The target is the plasmid maintenance system killer protein: MRFKDRDIEAFWLDSSRFIPRRVPPELRRSLFRKLQMLDAAEASGSLNDLRVPPSNRLERLSGDRAGCYSIRVNRQWRLCFLWTKHGIEGVELVDYH

The starting antibody Fv, numbered sequentially along each chain: VH: EVKLDETGGGLVQPGRPMKLSCVASGFTFSNALMNWVRQSPEKGLEWVAQIDLEVDGGETYYSDSVKGRFTISRDDSKSSVYLQMNNLRVEDMGIYYCTGDISYLDYWGQGTSVTVSS VL: DVVMTQTPLSLPVSLGDQASISCRSSQSLSKYYETPKLRWYLQKPGQSPKVLIYKVSNRASGVPDRFSGSGSGTDFTLKISRVEAEDLGVYFCSQDQYDPTTFGGGTKLEIK

The two are predicted to dock like this:
């Protein structure tokens, strides 16, 4: 899977060495777990696998974000990504408030 | 059949504590975001607190009006959510509902009444 | 906080009438190209609120198709095509798009 956010990519590749400054330490495990779900859905080719657990709140985005989806990390943060025939692209962590 | 049963309400003096409990059935409790919502004639419906799934880190969130005084917790083995309310105020009075939210579809209990009076 | 304003406060109807309830938010619930997180509830006398509609227009399980939700931006509507006695009570909207979750003040659906 390909990333838009370099700090999230670095965290994915080595979560013990790279914790993004904008990500609170208590969110670290949850964020990594959500990234693992994206990776597994890409490997299986099944976007609908991301509906479990239901707290992911898988959303299809519209307008200028057509082809993009989001899943919930917690009340404040979401992961947004593009679902393409080549896999997951443009992974980014968005501050939802 | 989904069922959420709140208990623990009653009469309490200002400044005193109270603990509410909610037991749920009819859905997979570990998949639900759990909340407390209160209802009063003066303020209507107000969200109070939320606790996340354990698999999502179990984070807790509070309205500004209760932050520092109230603590939400969950015990998935008992399909239960709790609200510890400390230093109760007259403005905390109302009916307290426990809610379970699965992907924006939510379920509400029958509520338990909290009366804060001298 | 997002203020949710409902109109009317009271809606007297005859059984079989069409009913329409409005909910207006103090800011747009359209965020980052997502479906607005707007719910409608019915609270019958002596009961707790029960969700009818979530995400603007999705009916909860067991909710009759005479209930429909619509809207975007700041303006949302709940419609009941033919009011039945079991539909009487107080209707609330809520938004879960912005923290904190907030609720409308309610609309009482009652017999003329």
């Amino acid at each position: 899977m390909r990333f838009k956010d370099r700090d999230i990519e670095a965290f994915w590749l080595d979560s013990s060495r790279f914790i993004p400054r904008r990500v609170p330490p208590e969110l670290r495990r949850s964020l990594f777990r959500k990234l693992q779900m994206l990776d597994a859905a890409e490997a299986s080719g099944s976007l609908n696998d991301l509906r479990v657990p239901p707290s992911n709140r898988l959303e299809r985005l519209s307008g200028d974000r057509a082809g993009c989806y989001s899943i919930r990390v917690n009340r404040q943060w979401r992961l947004c990504f593009l679902w393409t025939k080549h896999g997951i692209e443009g992974v980014e962590l968005v501050d939802y408030h | 059949e989904v069922k959420l049963d709140e208990t623990g309400g009653g009469l309490v003096q200002p400044g005193r504590p109270m603990k509410l409990s909610c037991v749920a059935s009819g859905f997979t409790f570990s998949n639900a975001l759990m909340n407390w919502v209160r209802q009063s004639p003066e303020k209507g419906l107000e969200w109070v607190a939320q606790i996340d799934l354990e698999v999502d880190g179990g984070e807790t969130y509070y309205s500004d009006s209760v932050k520092g005084r109230f603590t939400i917790s969950r015990d998935d083995s008992k399909s239960s959510v709790y609200l510890q309310m400390n230093n109760l105020r007259v403005e905390d009075m109302g009916i307290y509902y426990c809610t379970g939210d699965i992907s924006y579809l939510d379920y509400w209990g029958q509520g338990t009444s909290v009366t804060v009076s001298s | 906080d997002v203020v949710m304003t409902q109109t009317p406060l009271s809606l007297p109807v005859s059984l079989g009438d069409q009913a329409s309830i409005s909910c207006r938010s103090s800011q747009s619930l359209s965020k980052y190209y997502e479906t607005p997180k707007l719910r409608w509830y019915l609270q019958k006398p002596g009961q707790s609120p029960k969700v009818l509609i979530y995400k603007v227009s999705n009916r909860a399980s067991g909710v009759p198709d005479r209930f429909s939700g619509s809207g975007s931006g700041t303006d949302f509507t709940l419609k009941i095509s033919r009011v039945e006695a079991e539909d009487l009570g107080v209707y609330f909207c809520s938004q879960d798009q912005y923290d904190p979750t907030t609720f409308g003040g309610g609309t009482k659906l009652e017999i003329k």

Every structure and binding outcome here is computationally predicted, not measured.

## Variant 1

Problem: Rate heavy glutamine 50 to proline, heavy valine 55 to isoleucine and light threonine 101 to aspartate together: helpful, harmful or neutral?

Solution: Harmful to predicted binding, so the starting design remains the parent. Proline cannot make heavy Gln50's hydrogen bond to target Arg75, a possible cause, though the variant has no reliable model.

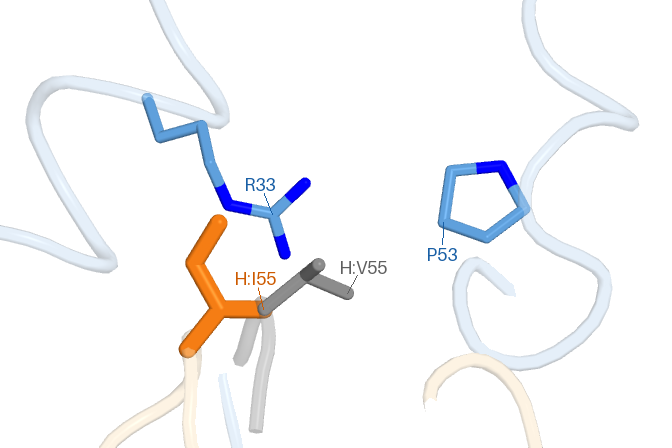
Heavy valine 55 to isoleucine near target Arg33 and Pro53, with the old side chain gray, the new orange and the target blue. In every panel, a dashed line is a polar contact in that particular model; the text goes by what most predictions agree on, which may be fewer bonds.

## Variant 2

Problem: Is combining heavy aspartate 56 to valine, light lysine 31 to isoleucine and light aspartate 99 to tyrosine neutral for binding?

Solution: No, it is predicted to be very detrimental. The parent's aspartates form salt bridges with target Lys34 and Arg75, respectively, which uncharged replacements cannot do. The new contacts are uncertain.

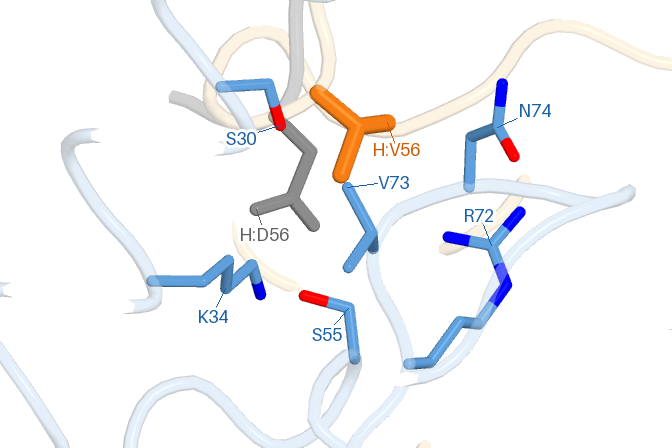
Heavy aspartate 56 to valine, overlaid on the parent's pose, near target Ser30, Lys34 and Ser55.

## Variant 3

Problem: Suppose heavy serine 103 to proline and heavy tyrosine 104 to glycine are present. Is this a poorer binder?

Solution: Yes, predicted to be much poorer. No dependable pose emerges, but glycine removes a side chain that lies against target Arg57 and hydrogen-bonds to Arg78. Proline may also distort the loop.

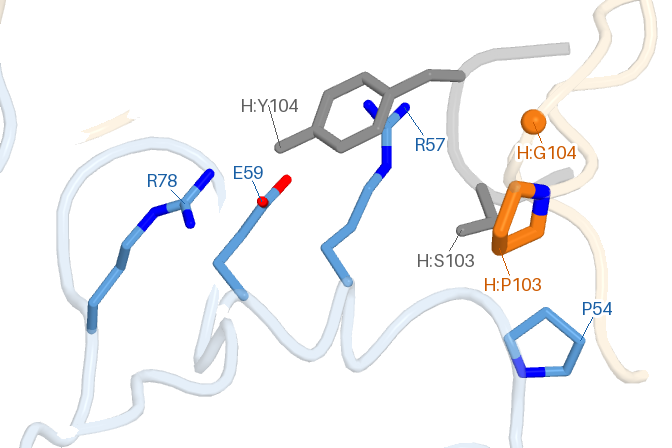
Heavy serine 103 to proline and tyrosine 104 to glycine near target Pro54, Arg57 and Arg78.

## Variant 4

Problem: Does a variant with light lysine 31 to asparagine, light aspartate 99 to arginine and light proline 100 to aspartate outperform the parent?

Solution: No, it is expected to underperform. Its placement is unclear, but arginine could turn light Asp99's attraction to target Arg75 into repulsion.

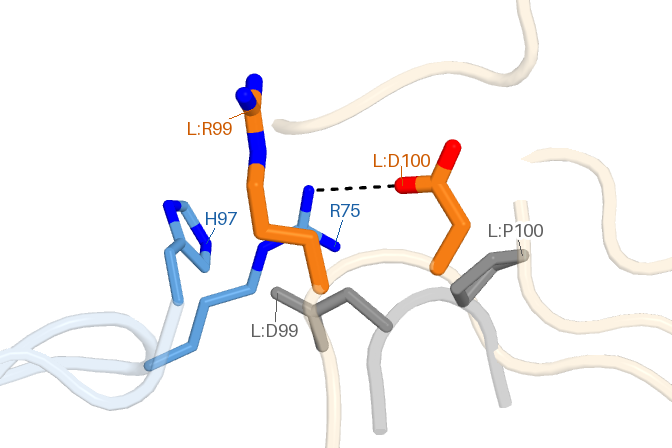
Light aspartate 99 to arginine and proline 100 to aspartate near target Arg75 and His97.

## Variant 5

Problem: Should I worry about heavy aspartate 56 to glutamine with heavy isoleucine 102 to glutamine?

Solution: Yes, binding is predicted to worsen sharply. The mutations remove a charge paired with target Lys34 and a hydrophobic partner for target Pro54. Either could matter, and the model is too uncertain to say more.

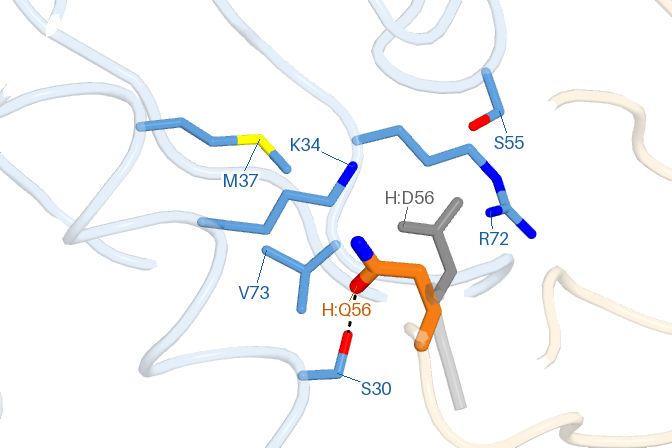
Heavy aspartate 56 to glutamine near target Ser30, Lys34 and Ser55.

## Variant 6

Problem: True or false: light lysine 31 to asparagine with light aspartate 99 to asparagine boosts affinity.

Solution: False; predicted affinity falls. The new geometry is unresolved, but light Asn99 lacks the charge to pair with target Arg75, and light Asn31 may be too short to reach target Tyr96 as lysine does.

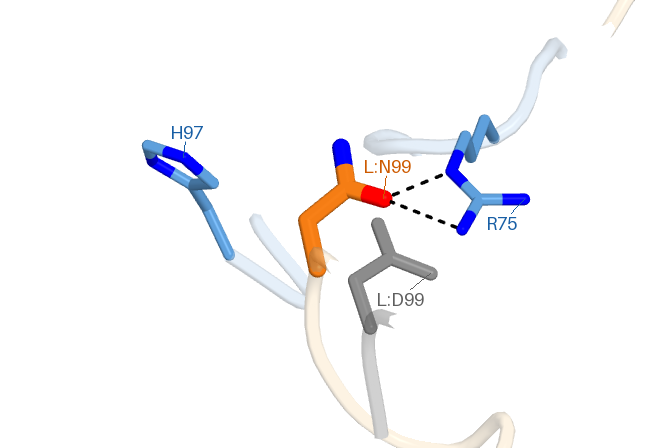
Light aspartate 99 to asparagine near target Arg75 and His97.

## Variant 7

Problem: Rate heavy aspartate 56 to serine, heavy tyrosine 104 to isoleucine and light lysine 55 to asparagine together: helpful, harmful or neutral?

Solution: Very harmful to computed binding. Light Lys55 only grazes target Glu59, so losing the salt bridge to target Lys34 or the ring against Arg57 seems likelier to matter. No trustworthy structure confirms this.

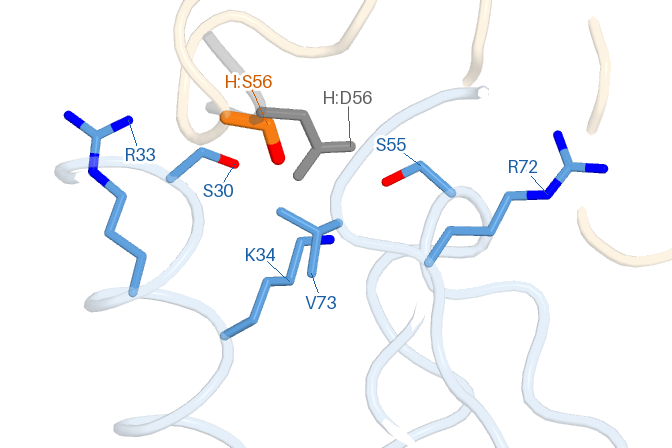
Heavy aspartate 56 to serine near target Ser30, Lys34 and Ser55.

## Variant 8

Problem: Is combining heavy asparagine 31 to phenylalanine, heavy aspartate 52 to glutamate and heavy tyrosine 104 to tryptophan neutral for binding?

Solution: No, it is predicted to be beneficial, and this variant becomes the parent. Where asparagine touches target Pro54, heavy Phe31 covers the nonpolar stretch Val52, Pro53 and Pro54. Heavy Glu52 keeps the salt bridge to target Arg72 and also reaches Asn74. Heavy Trp104 stays against target Arg57, trading a hydrogen bond to Arg78 for contact with Glu59.

Broader packing plausibly outweighs the losses, which include heavy Asp56's hydrogen bonds to target Ser30 and Ser55. No single mutation can take the credit.

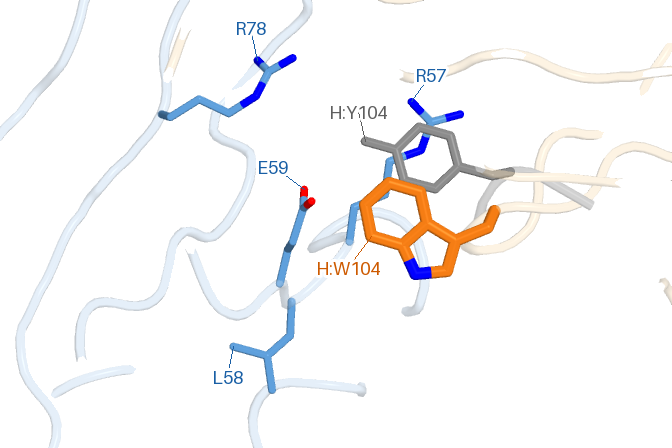
Heavy tyrosine 104 to tryptophan near target Arg57, Glu59 and Arg78.

## Variant 9

Problem: Suppose heavy leucine 33 to threonine, light tyrosine 33 to histidine and light threonine 35 to lysine are present. Is this a poorer binder?

Solution: Yes, predicted to be far poorer. In the parent, heavy Leu33 touches target Ser55 and Arg72, light Tyr33 rests on target Ser62, Asp64 and Arg65, and light Thr35 hydrogen-bonds to target Glu59. Any of these may suffer, although the variant cannot be placed reliably.

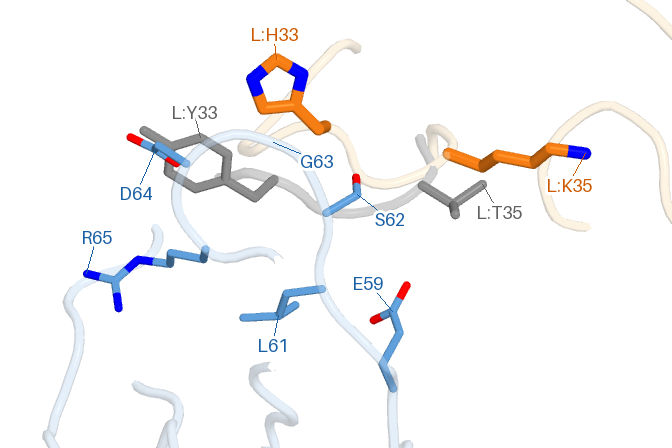
Light tyrosine 33 to histidine and threonine 35 to lysine near target Glu59, Ser62 and Arg65.

## Variant 10

Problem: Does a variant with heavy phenylalanine 31 to leucine, heavy serine 103 to threonine and light tyrosine 33 to aspartate outperform the parent?

Solution: No, it is expected to underperform badly. Its contacts are unresolved, but it gives up aromatic rings at target Val52 to Pro54 and at the target's Ser62 loop, where Asp64 might repel the new aspartate.

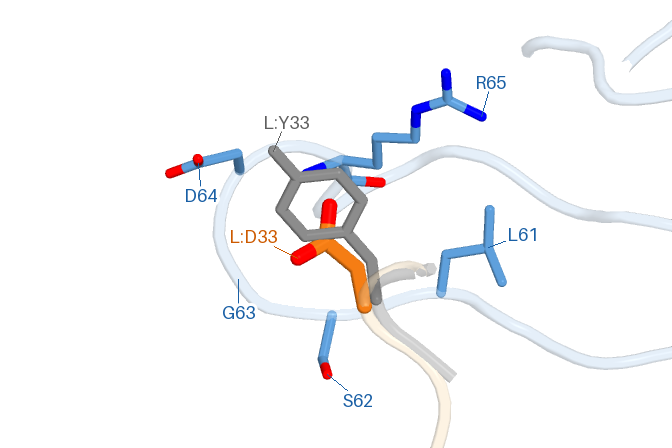
Light tyrosine 33 to aspartate near target Ser62, Asp64 and Arg65.

## Variant 11

Problem: Should I worry about heavy aspartate 101 to glutamate with light glutamate 34 to tyrosine?

Solution: No, binding is predicted to improve, and both mutations join the parent. Heavy Glu101 preserves the salt bridge to target Arg57. Light Glu34 sits near the like-charged target Glu59, whereas tyrosine packs against target Leu61, Ser70 and Tyr96 and hydrogen-bonds to Ser70. Light Thr35 and Gln97 gain hydrogen bonds to target Glu59 and Tyr96, respectively. Less repulsion and fuller packing may explain the gain, though neither mutation is tested alone.

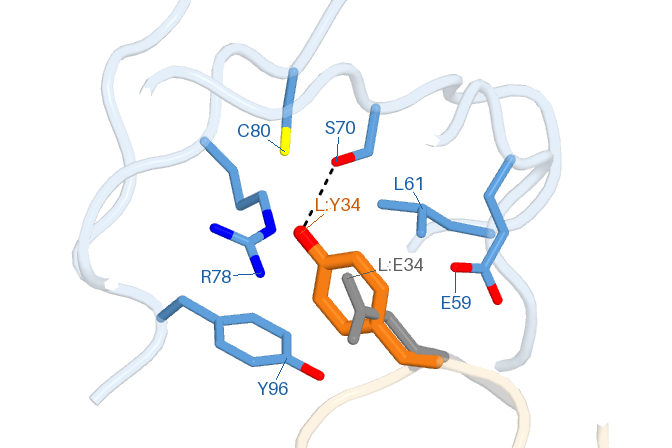
Light glutamate 34 to tyrosine near target Glu59, Leu61, Ser70 and Tyr96.

## Variant 12

Problem: True or false: combining heavy phenylalanine 31 to glycine, light lysine 37 to tyrosine and light aspartate 99 to threonine boosts affinity.

Solution: False; modelled affinity drops. Glycine exchanges packing across target Val52 to Pro54 for a backbone hydrogen bond with Ser55. Light Tyr37 and Thr99 still contact target Glu59 and Arg75, respectively, but without salt bridges. A new bridge from light Lys55 to target Glu59 apparently cannot compensate.

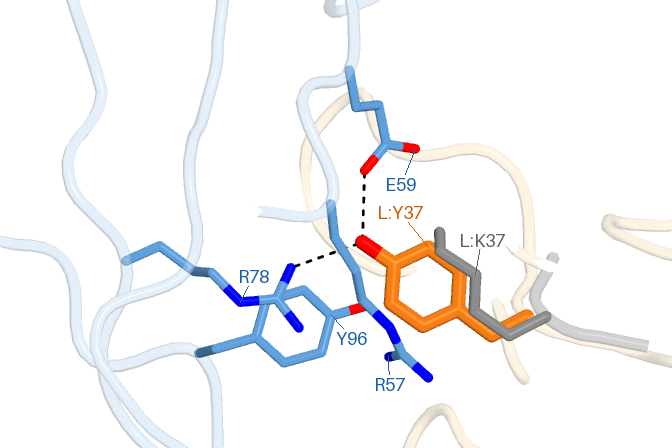
Light lysine 37 to tyrosine near target Glu59 and Tyr96.

## Variant 13

Problem: Rate heavy tryptophan 104 to tyrosine with light threonine 35 to isoleucine: helpful, harmful or neutral?

Solution: Strongly harmful to predicted binding. Both parent residues contact target Glu59, so a smaller ring and a lost hydroxyl may loosen that region. The variant's own pose is in doubt.

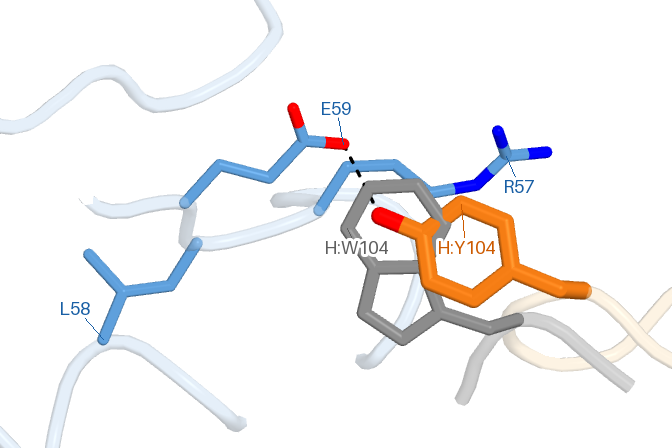
Heavy tryptophan 104 to tyrosine near target Arg57, Leu58 and Glu59.

## Variant 14

Problem: Is combining heavy leucine 33 to isoleucine, light tyrosine 32 to leucine and light tyrosine 34 to aspartate neutral for binding?

Solution: No, it is predicted to be highly detrimental. Light Asp34 loses tyrosine's contacts with target Leu61 and Ser70 and returns a negative charge beside Glu59. Heavy Ile33 loses touch with target Arg72. These costs seem to exceed the gains: aspartate's salt bridge to target Arg78 and light Leu32's packing against target Tyr96.

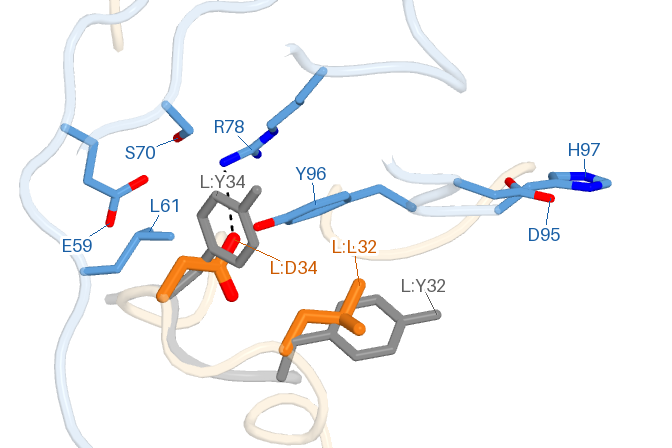
Light tyrosine 34 to aspartate and tyrosine 32 to leucine near target Glu59, Arg78 and Tyr96.

## Variant 15

Problem: Suppose heavy valine 55 to tyrosine, heavy glutamate 101 to tryptophan and light tyrosine 33 to serine are present. Is this a poorer binder?

Solution: Yes, expected to be much poorer. Without a convincing model, the suspects are crowding at target Arg33, a lost salt bridge to target Arg57 and lost packing along target Ser62 to Arg65.

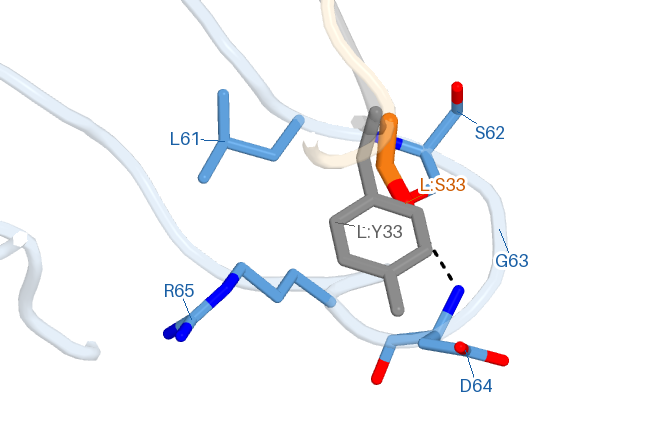
Light tyrosine 33 to serine near target Ser62, Gly63, Asp64 and Arg65.

## Variant 16

Problem: Does a variant with heavy leucine 33 to isoleucine and light glutamine 97 to aspartate outperform the parent?

Solution: No, it is predicted to underperform. Isoleucine still touches target Ser55 and Arg72, and aspartate keeps the hydrogen bond to target Tyr96. Light Thr35 loses a hydrogen bond to target Glu59, but others form elsewhere, so the contacts do not explain the decline.

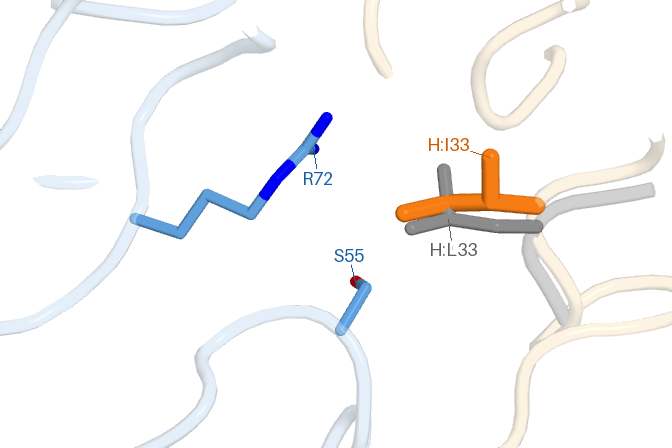
Heavy leucine 33 to isoleucine near target Ser55 and Arg72.

## What the predictions favor

The best design is variant 11, which also carries variant 8's mutations: VH: EVKLDETGGGLVQPGRPMKLSCVASGFTFSFALMNWVRQSPEKGLEWVAQIELEVDGGETYYSDSVKGRFTISRDDSKSSVYLQMNNLRVEDMGIYYCTGEISWLDYWGQGTSVTVSS VL: DVVMTQTPLSLPVSLGDQASISCRSSQSLSKYYYTPKLRWYLQKPGQSPKVLIYKVSNRASGVPDRFSGSGSGTDFTLKISRVEAEDLGVYFCSQDQYDPTTFGGGTKLEIK

It is predicted to bind far better than the start, with moderate confidence in its interface.

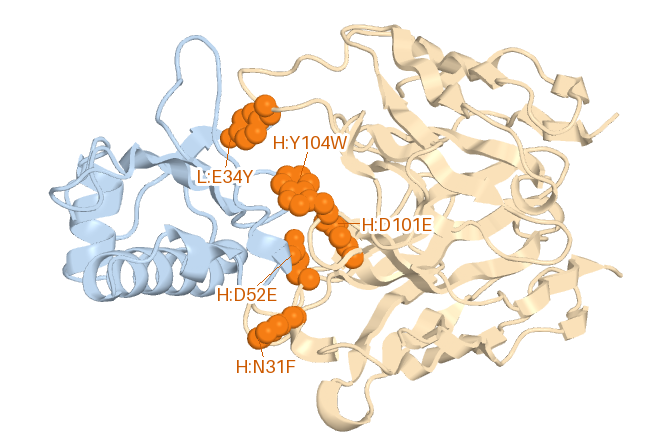
The final complex, with the target pale blue, the binder pale orange and side chains that differ from the start as orange spheres.

The predictions favor acidic side chains facing the target's arginines: heavy Glu52 at Arg72, heavy Asp56 at Arg33, heavy Glu101 at Arg57 and light Asp99 at Arg75. They also favor broad aromatic packing: heavy Phe31 on target Val52 to Pro54, heavy Trp104 on target Arg57 and Glu59, light Tyr33 along target Ser62 to Arg65, and light Tyr34 on target Leu61, Ser70 and Tyr96. Heavy Leu33 and Ile102 add aliphatic packing, light Lys31 reaches target Tyr96, and light Lys37 and Thr35 offer target Glu59 a positive charge and a hydroxyl.

Because mutations always come in groups here, each preference is an inference. With that caution, the predictions argue against removing the negative charge at heavy 56 or light 99, shrinking those aromatic side chains, or placing an acid at light 34 beside target Glu59.